Fitting an antibody to Peptidase Do

How do you grip a hydrophobic patch when its rim carries exposed backbone and charges of both signs? That was the problem at this site on Peptidase Do, from an unclassified Candidatus Accumulibacter. Every structure and outcome I describe was computed, with binding judged from models of the complex and never measured.

Here is the target: MQLEDDTGGQGGVRVLAVTAGSLAERSGLAAGDRLLEVGGRPAITAAAVISLVRAAAPGTWLPLRLRRGETTLEIVIRFPPE

And here is the starting antibody Fv: VH: EVQLVESGGGLVQPGGSLRLSCAASGFDISNQRIHWVRQAPGKGLEWVAYISVLADRTYYADSVKGRFTISADTSKNTAYLQMNSLRAEDTAVYYCARGGDGDGDYLDSYRYFAYWGQGTLVTVSS VL: DIQMTQSPSSLSASVGDRVTITCRASQSIYSDLAWYQQKPGKAPKLLIYSASNLQSGVPSRFSGSRSGTDFTLTISSLQPEDFATYYCQQYDRSPRTFGQGTKVEIK

This is the structural model for those sequences.
């Protein structure tokens, strides 16, 4: 997924793109989503979200809360085991 | 420009030790997984180990577990592979490698190898 | 461990030919498959990730596809610089495993 900081004052971190066949796609992310929370923490910057993703242990899960249009969704990313 | 440069290869006797270095430039290794992948002469590729400094985790292939130790010095932006109890089957070109920039997907890019060094040869023989 | 079986082991082709290389996983890996090109004396170069996504800077004559556990790398019009060995690699689970390689020789 490609991420962008919020410059419009709406809050969260914007999902610009999701690669076909990717883990993000099969986890339920879509382009246009706005990440509100990652791992129970507010999604403040794209850099902070990327750091949380990069620190995730194999075989663990990362809960996300996101806004899609007017709807708030909760999804879980399950990182492949090592 | 992202670069990885391996060094420390050479000739060593069976049972000996060698330490490889992977000097990184153009990115901070604390934010990336650094992998070692090896290739025996005329053979295919075998993944060896990786370190994630951010996650404080190391992983090893079964063929090297207990003999090899991967580490990093973030102040030097360098990863290391300490190889002990070397065997003839450890003879290979050793590459260090890094995942993609995440332009396509940050969740996947850590698991394939977008950047490679040019390799350093380790020869284990009497 | 997941075994990756490449076919053919080697092939010879002329400039301009369409070349197809296949890789089969011993079990499902979703689309967590990469393709690499390696020239003699050089490090591998990433061509394709997530089965079908072209890495930046890779010529558009390279493409990848998936059908179940069968993965295909296609070179639509072989060029002289495409002489190399090609490897697939699964990254669905540990250990990460490579196919045995396919050597492409120019006639």
């Amino acid at each position: 997924m490609q991420l962008e900081d919020d410059t419009g004052g709406q809050g969260g971190v914007r999902v610009l793109a999701v690669t076909a066949g990717s883990l993000a796609e099969r986890s339920g992310l879509a382009a246009g989503d706005r990440l509100l929370e990652v791992g129970g923490r507010p999604a403040i910057t794209a850099a902070a979200v990327i750091s949380l993703v990069r620190a995730a242990a194999p075989g663990t899960w990362l809960p996300l809360r996101l806004r899609r249009g007017e709807t708030t969704l909760e999804i879980v990313i399950r990182f492949p085991p090592e | 420009e992202v670069q990885l440069v391996e060094s420390g290869g050479g000739l060593v006797q069976p049972g000996g030790s060698l330490r490889l270095s992977c000097a990184a430039s153009g990115f901070d290794i604390s934010n990336q997984r650094i992998h070692w992948v090896r290739q025996a002469p005329g053979k295919g590729l075998e993944w060896v180990a990786y370190i994630s400094v951010l996650a404080d985790r190391t992983y090893y292939a079964d063929s090297v577990k207990g003999r090899f130790t991967i580490s990093a010095d973030t102040s030097k932006n360098t990863a290391y592979l300490q190889m002990n109890s070397l065997r003839a089957e450890d003879t290979a070109v050793y590459y260090c490698a890094r995942g993609g920039d995440g332009d396509g997907d940050y969740l996947d890019s850590y698991r394939y190898f977008a950047y490679w060094g040019q390799g350093t040869l380790v020869t284990v023989s009497s | 461990d997941i075994q990756m079986t490449q076919s053919p082991s080697s092939l010879s082709a002329s400039v301009g030919d369409r070349v197809t290389i296949t890789c089969r996983a011993s079990q499902s890996i979703y689309s967590d498959l990469a393709w690499y090109q390696q020239k003699p004396g050089k490090a591998p170069k990433l061509l394709i990730y997530s089965a079908s996504n072209l890495q930046s800077g890779v010529p558009s004559r390279f493409s990848g596809s998936r059908s179940g556990t069968d993965f295909t790398l296609t070179i639509s019009s072989l060029q002289p610089e495409d002489f190399a060995t090609y490897y697939c690699q699964q990254y669905d689970r540990s250990p990460r495993t490579f196919g045995q390689g396919t050597k492409v020789e120019i006639k």

Numbering runs sequentially along each chain. Antibody residues are marked VH or VL, and unmarked residues belong to the target. Each mutant was made from the best design so far, which I call the parent.

Mutant 1. VH G102L + VL Y30D + VL S31Q was predicted to weaken binding greatly. In the parent, VL Y30 lay against R26, VL S31 against G21, and VH G102 just grazed M1. The mutant could not be placed reliably on the target, so I cannot tell you which swap was responsible.

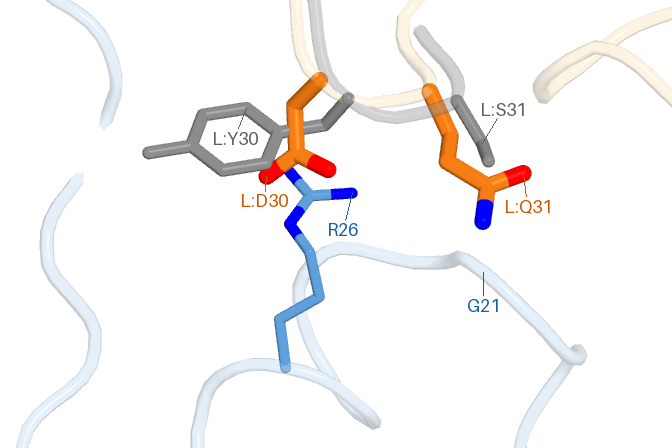
VL Y30D + VL S31Q near G21 and R26, with old side chains gray, new ones orange and target residues blue. Throughout, dashed lines are the polar contacts of just the one model drawn; the text counts only contacts that most of the models share.

Mutant 2. VH L107I + VL D92L left predicted affinity about unchanged, and the parent stayed. VH L107, in CDR-H3, sat among the hydrophobic M1, L23, A24, V53, I77 and F79. Isoleucine, just as oily but branched differently, kept all except F79, while VL L92 settled against P80.

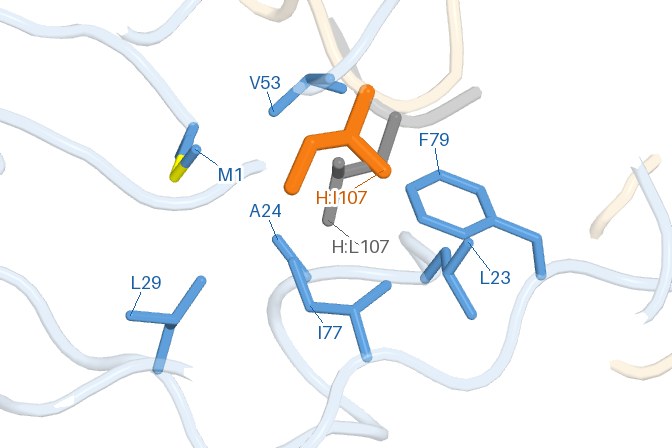
VH L107I among M1, L23, A24, V53, I77 and F79.

Mutant 3. VH D108N + VL R96L was a far poorer predicted binder. VH D108 had rested on S22 and L23 and hydrogen-bonded to the L23 backbone, and VL R96 had formed a salt bridge with E82. Removing either charge could plausibly have been costly, but no dependable model emerged.

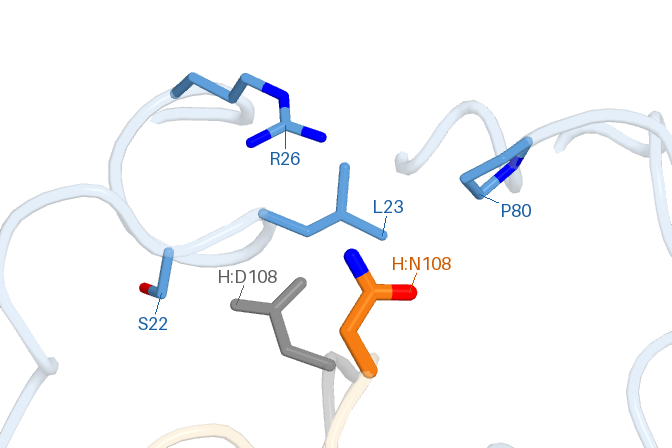
VH D108N beside S22, L23, R26 and P80.

Mutant 4. VH Q32A was expected to help, and it became the parent. This CDR-H1 glutamine had only brushed R54, and alanine made no lasting contact. Elsewhere, VH R33 lost its salt bridge to E82 and VH G104 its hydrogen bond to T19, so the contacts did not explain the gain.

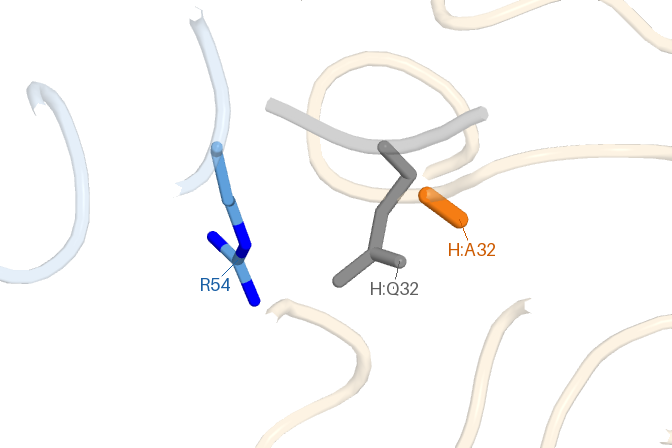
VH Q32A near R54.

Mutant 5. With VH L107I + VL Y30K + VL S94A, predicted affinity increased, and all three swaps were carried forward. In this parent, VH L107 touched A24, V53, I77 and F79; isoleucine traded V53 and F79 for M1 and L23. VL K30 stayed against R26 and VL A94 against E82, while VL Y49 and VL N53 gained contact with T19. Remember that the same isoleucine appeared in the neutral mutant 2, so we cannot single it out for credit.

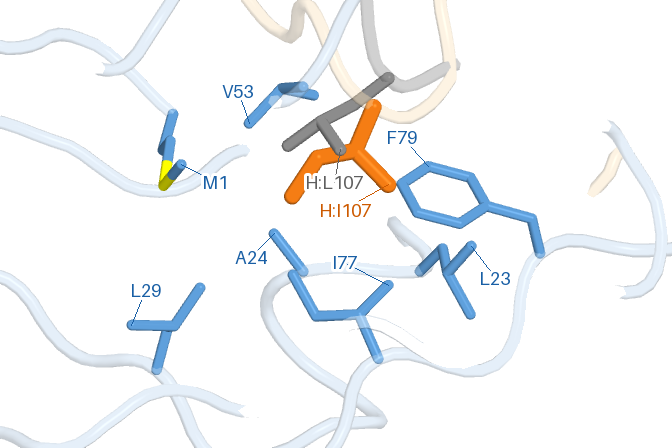
VH L107I with M1, L23, A24, V53, I77 and F79 around it.

Mutant 6. VL N53I was expected to hurt badly. This CDR-L2 asparagine had leaned on T19 and hydrogen-bonded to the A20 backbone. An isoleucine side chain cannot make that bond, a likely reason for the loss, although the mutant gave no trustworthy structure to check.

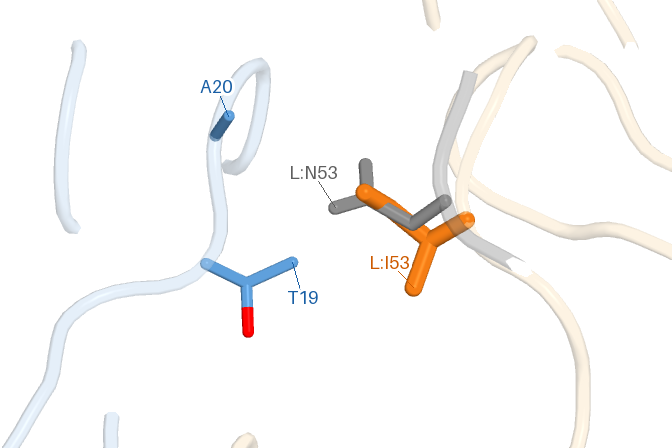
VL N53I beside T19 and A20.

Mutant 7. VH N31F + VH A32Q + VH Y106F decreased predicted affinity sharply. VH F31 only skimmed S51 and R54. Without its hydroxyl, the ring at VH 106 kept L3 but left I50 for V49 and V53, and VH L54 came away from R54. Notice, too, that the helpful swap of mutant 4 was undone, which may have contributed.

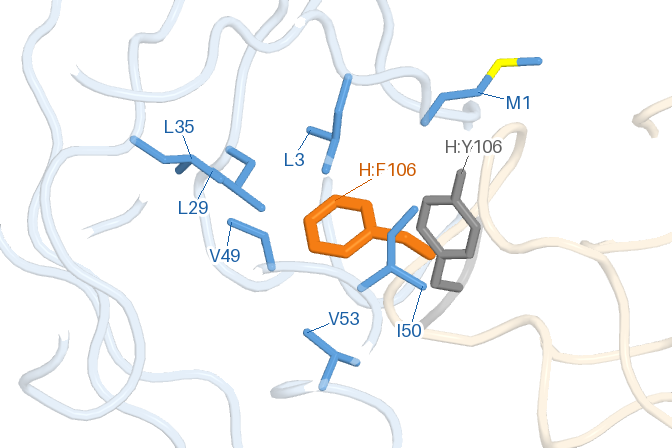
VH Y106F among L3, V49, I50 and V53.

Mutant 8. VH S52N made little difference to predicted binding and was not kept. Where this CDR-H2 serine had hardly reached R54, asparagine hydrogen-bonded to its backbone, and VH R57 added bonds to the backbone of A55 and A56. However, VH L54 lost contact with A55. New hydrogen bonds often just replace bonds to water, which may be why they bought nothing here.

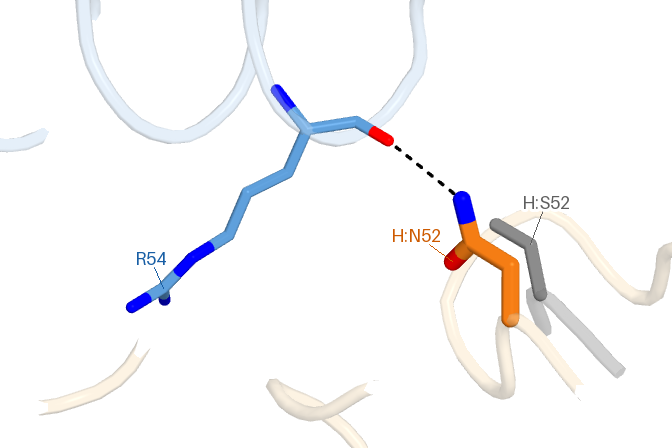
VH S52N next to R54.

Mutant 9. VH D103I was a poorer predicted binder. The CDR-H3 aspartate had only grazed Q2, and isoleucine found no steady partner. Neighbors in the loop gained contacts, while VH L54 lost R54, leaving no clear explanation.

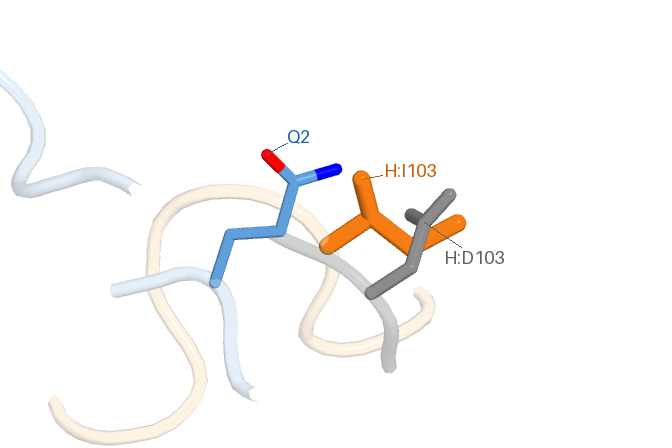
VH D103I near Q2.

Mutant 10. For VH S52E + VH Y59R, predicted affinity decreased steeply. VH Y59 had lain against P58 and E82, and arginine scarcely reached either. VH E52 formed no salt bridge with nearby R54, which also lost its contacts with VH R33 and VH L54. Complementary charges looked attractive on paper, but apparently did not make up for the lost packing.

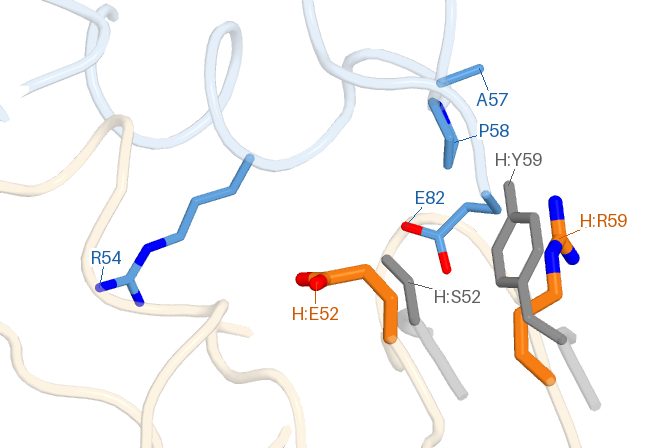
VH S52E + VH Y59R near R54, A57, P58 and E82.

Mutant 11. VH I107W was predicted to weaken binding. Tryptophan kept all of isoleucine's partners and added L29, V53, L62, L64 and F79. Why would more contact hurt? My inference is that the large ring crowded a pocket better suited to leucine or isoleucine.

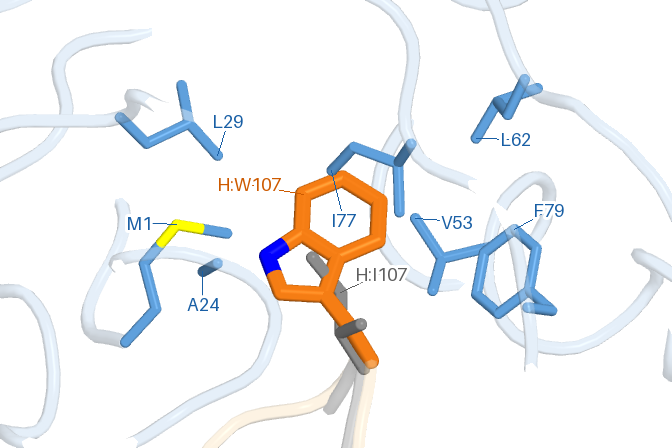
VH I107W among M1, A24, L29, V53, L62, I77 and F79.

Mutant 12. VH S52R + VH D105G + VL D92N gave a much poorer predicted binder. VH R52 reached A57 and P58 and bonded to the A55 backbone, but VH L54 lost both R54 and A55. Glycine gave up the bond from VH D105 to the M1 backbone, and VL 92 remained marginal at P80. Either the bulky arginine or a looser CDR-H3 could have been to blame.

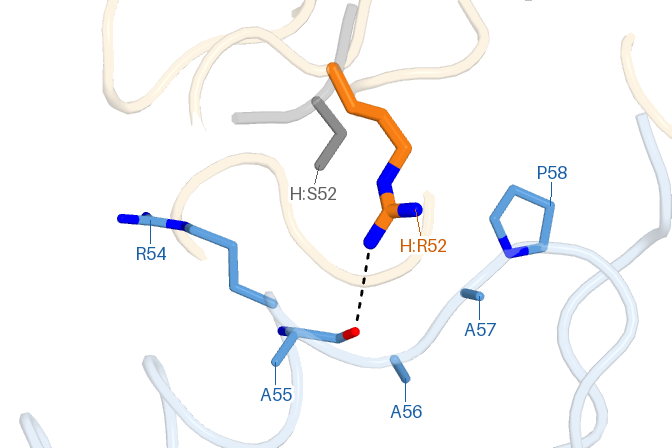
VH S52R along R54, A55, A56, A57 and P58.

Mutant 13. VH Y50E + VH D105S + VH I107D was expected to hurt severely. No reliable complex was found, but the parent suggested reasons. Glutamate replaced a ring that lay against the acidic E82, serine replaced an aspartate bonded to M1, and VH D107 put a charge where the hydrophobic pocket had held isoleucine.

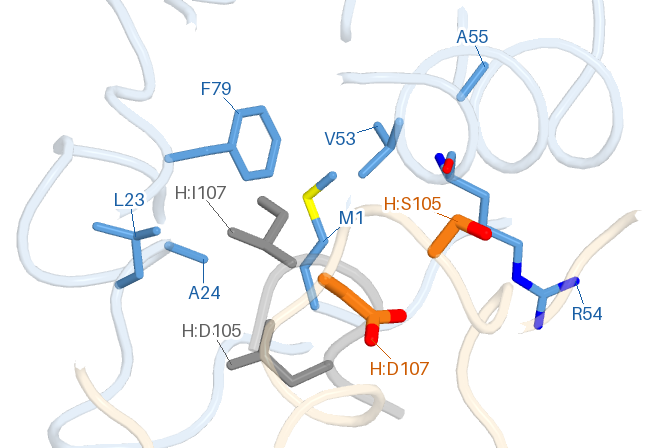
VH D105S + VH I107D laid onto the parent's pose, near M1, L23, A24, V53 and F79.

Mutant 14. With VH G102R, predicted affinity held about level, and the parent was retained. Glycine had made glancing contact with R54, and arginine engaged nothing consistently. Presumably there was room for it, but little to gain.

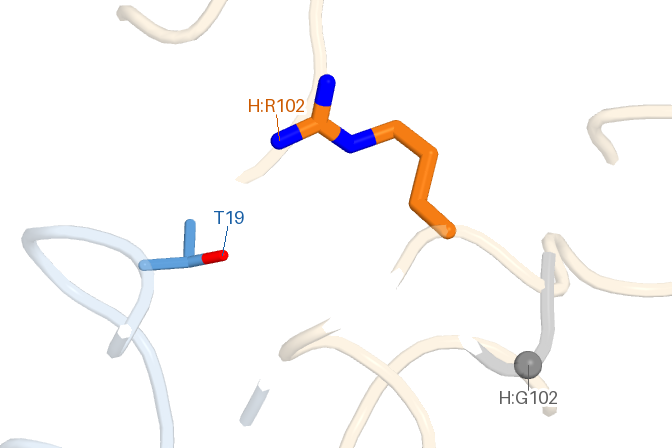
VH G102R near T19, with the parent laid onto the mutant's pose.

Mutant 15. VH D108E + VH R111Y + VL S31D was predicted to weaken binding drastically. The antibody shifted on the target. VH E108 lost the hold on S22 and L23, VL D31 left G21, and VH Y111 left P80. Removing the like-charge encounter between VH R111 and R26 did not rescue it. Glutamate preserved the charge at VH 108, so side-chain length may have mattered, though that swap was not isolated.

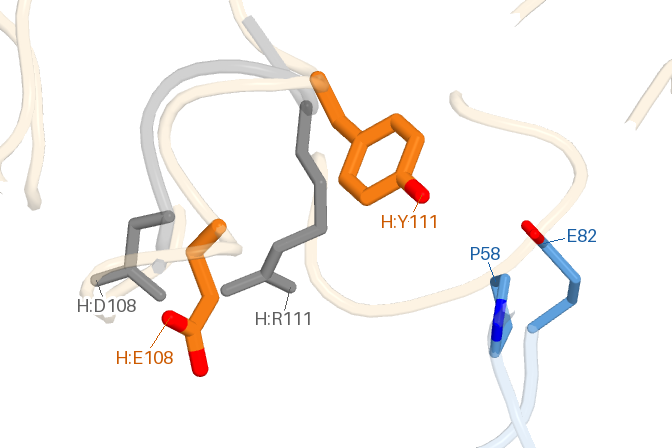
VH D108E + VH R111Y with P58 and E82, the parent laid onto the mutant's pose.

Mutant 16. VH N31F + VH S109G was predicted to strengthen binding, and both swaps were kept. VH N31 had merely brushed R54, whereas VH F31 hydrogen-bonded to it through its own backbone. VH 109 had no steady contact before or after, but VH D108 gained a bond to the A24 backbone and VH Y110 met F79. Perhaps glycine let the loop settle, but neither swap was tried alone, and VH F31 had also appeared in the much poorer mutant 7.

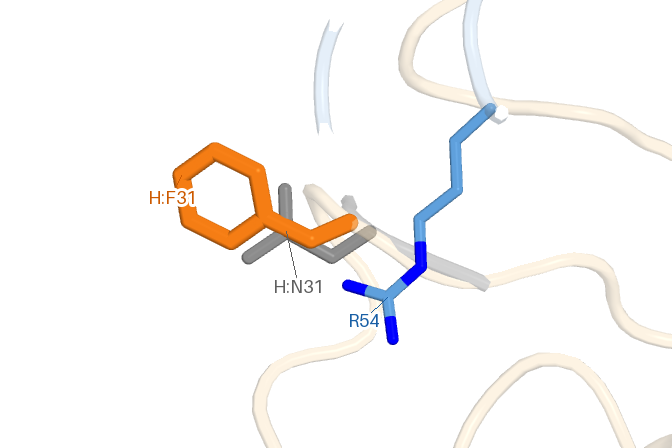
VH N31F beside R54.

Mutant 16 was the best design overall and a far better predicted binder than the start. It carried VH N31F + VH Q32A + VH L107I + VH S109G + VL Y30K + VL S94A.

Here is its sequence: VH: EVQLVESGGGLVQPGGSLRLSCAASGFDISFARIHWVRQAPGKGLEWVAYISVLADRTYYADSVKGRFTISADTSKNTAYLQMNSLRAEDTAVYYCARGGDGDGDYIDGYRYFAYWGQGTLVTVSS VL: DIQMTQSPSSLSASVGDRVTITCRASQSIKSDLAWYQQKPGKAPKLLIYSASNLQSGVPSRFSGSRSGTDFTLTISSLQPEDFATYYCQQYDRAPRTFGQGTKVEIK

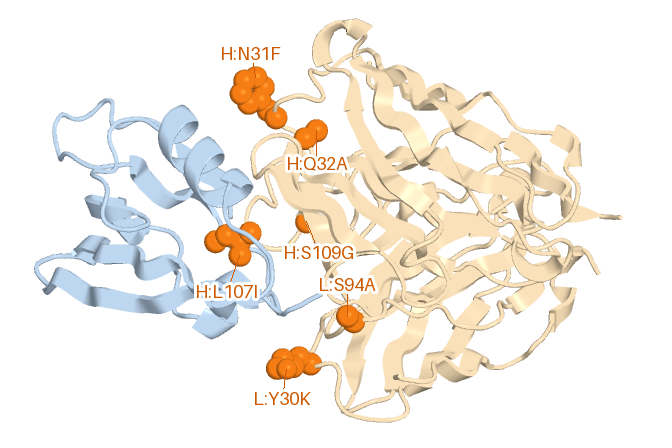
The final complex, with the target pale blue, the antibody pale orange and side chains changed from the start as orange spheres.

So what did this target want? At the center, the predictions favored a medium, branched hydrophobic side chain at VH 107, facing M1, L23, A24, I77 and F79. Around it, they favored short polar side chains that bond to target backbone: aspartate at VH 108 for L23 and A24, and asparagine at VL 53 for A20. At the rim, the best model retained salt bridges from VL R96 to E82 and VL D32 to R26, tyrosines at VH 50, VH 59 and VH 106, and VH L54 against R54 and A55, although none of these was tested alone. The predictions also favored alanine at VH 32, and VH F31 together with VH G109.

They argued against tryptophan, and probably charge, at VH 107, and against isoleucine at VL 53 or VH 103. Charged residues at VH 52 and replacements for VH D108 appeared only in much poorer combinations, so treat them with caution. And extra contacts alone were no guarantee of a better predicted binder.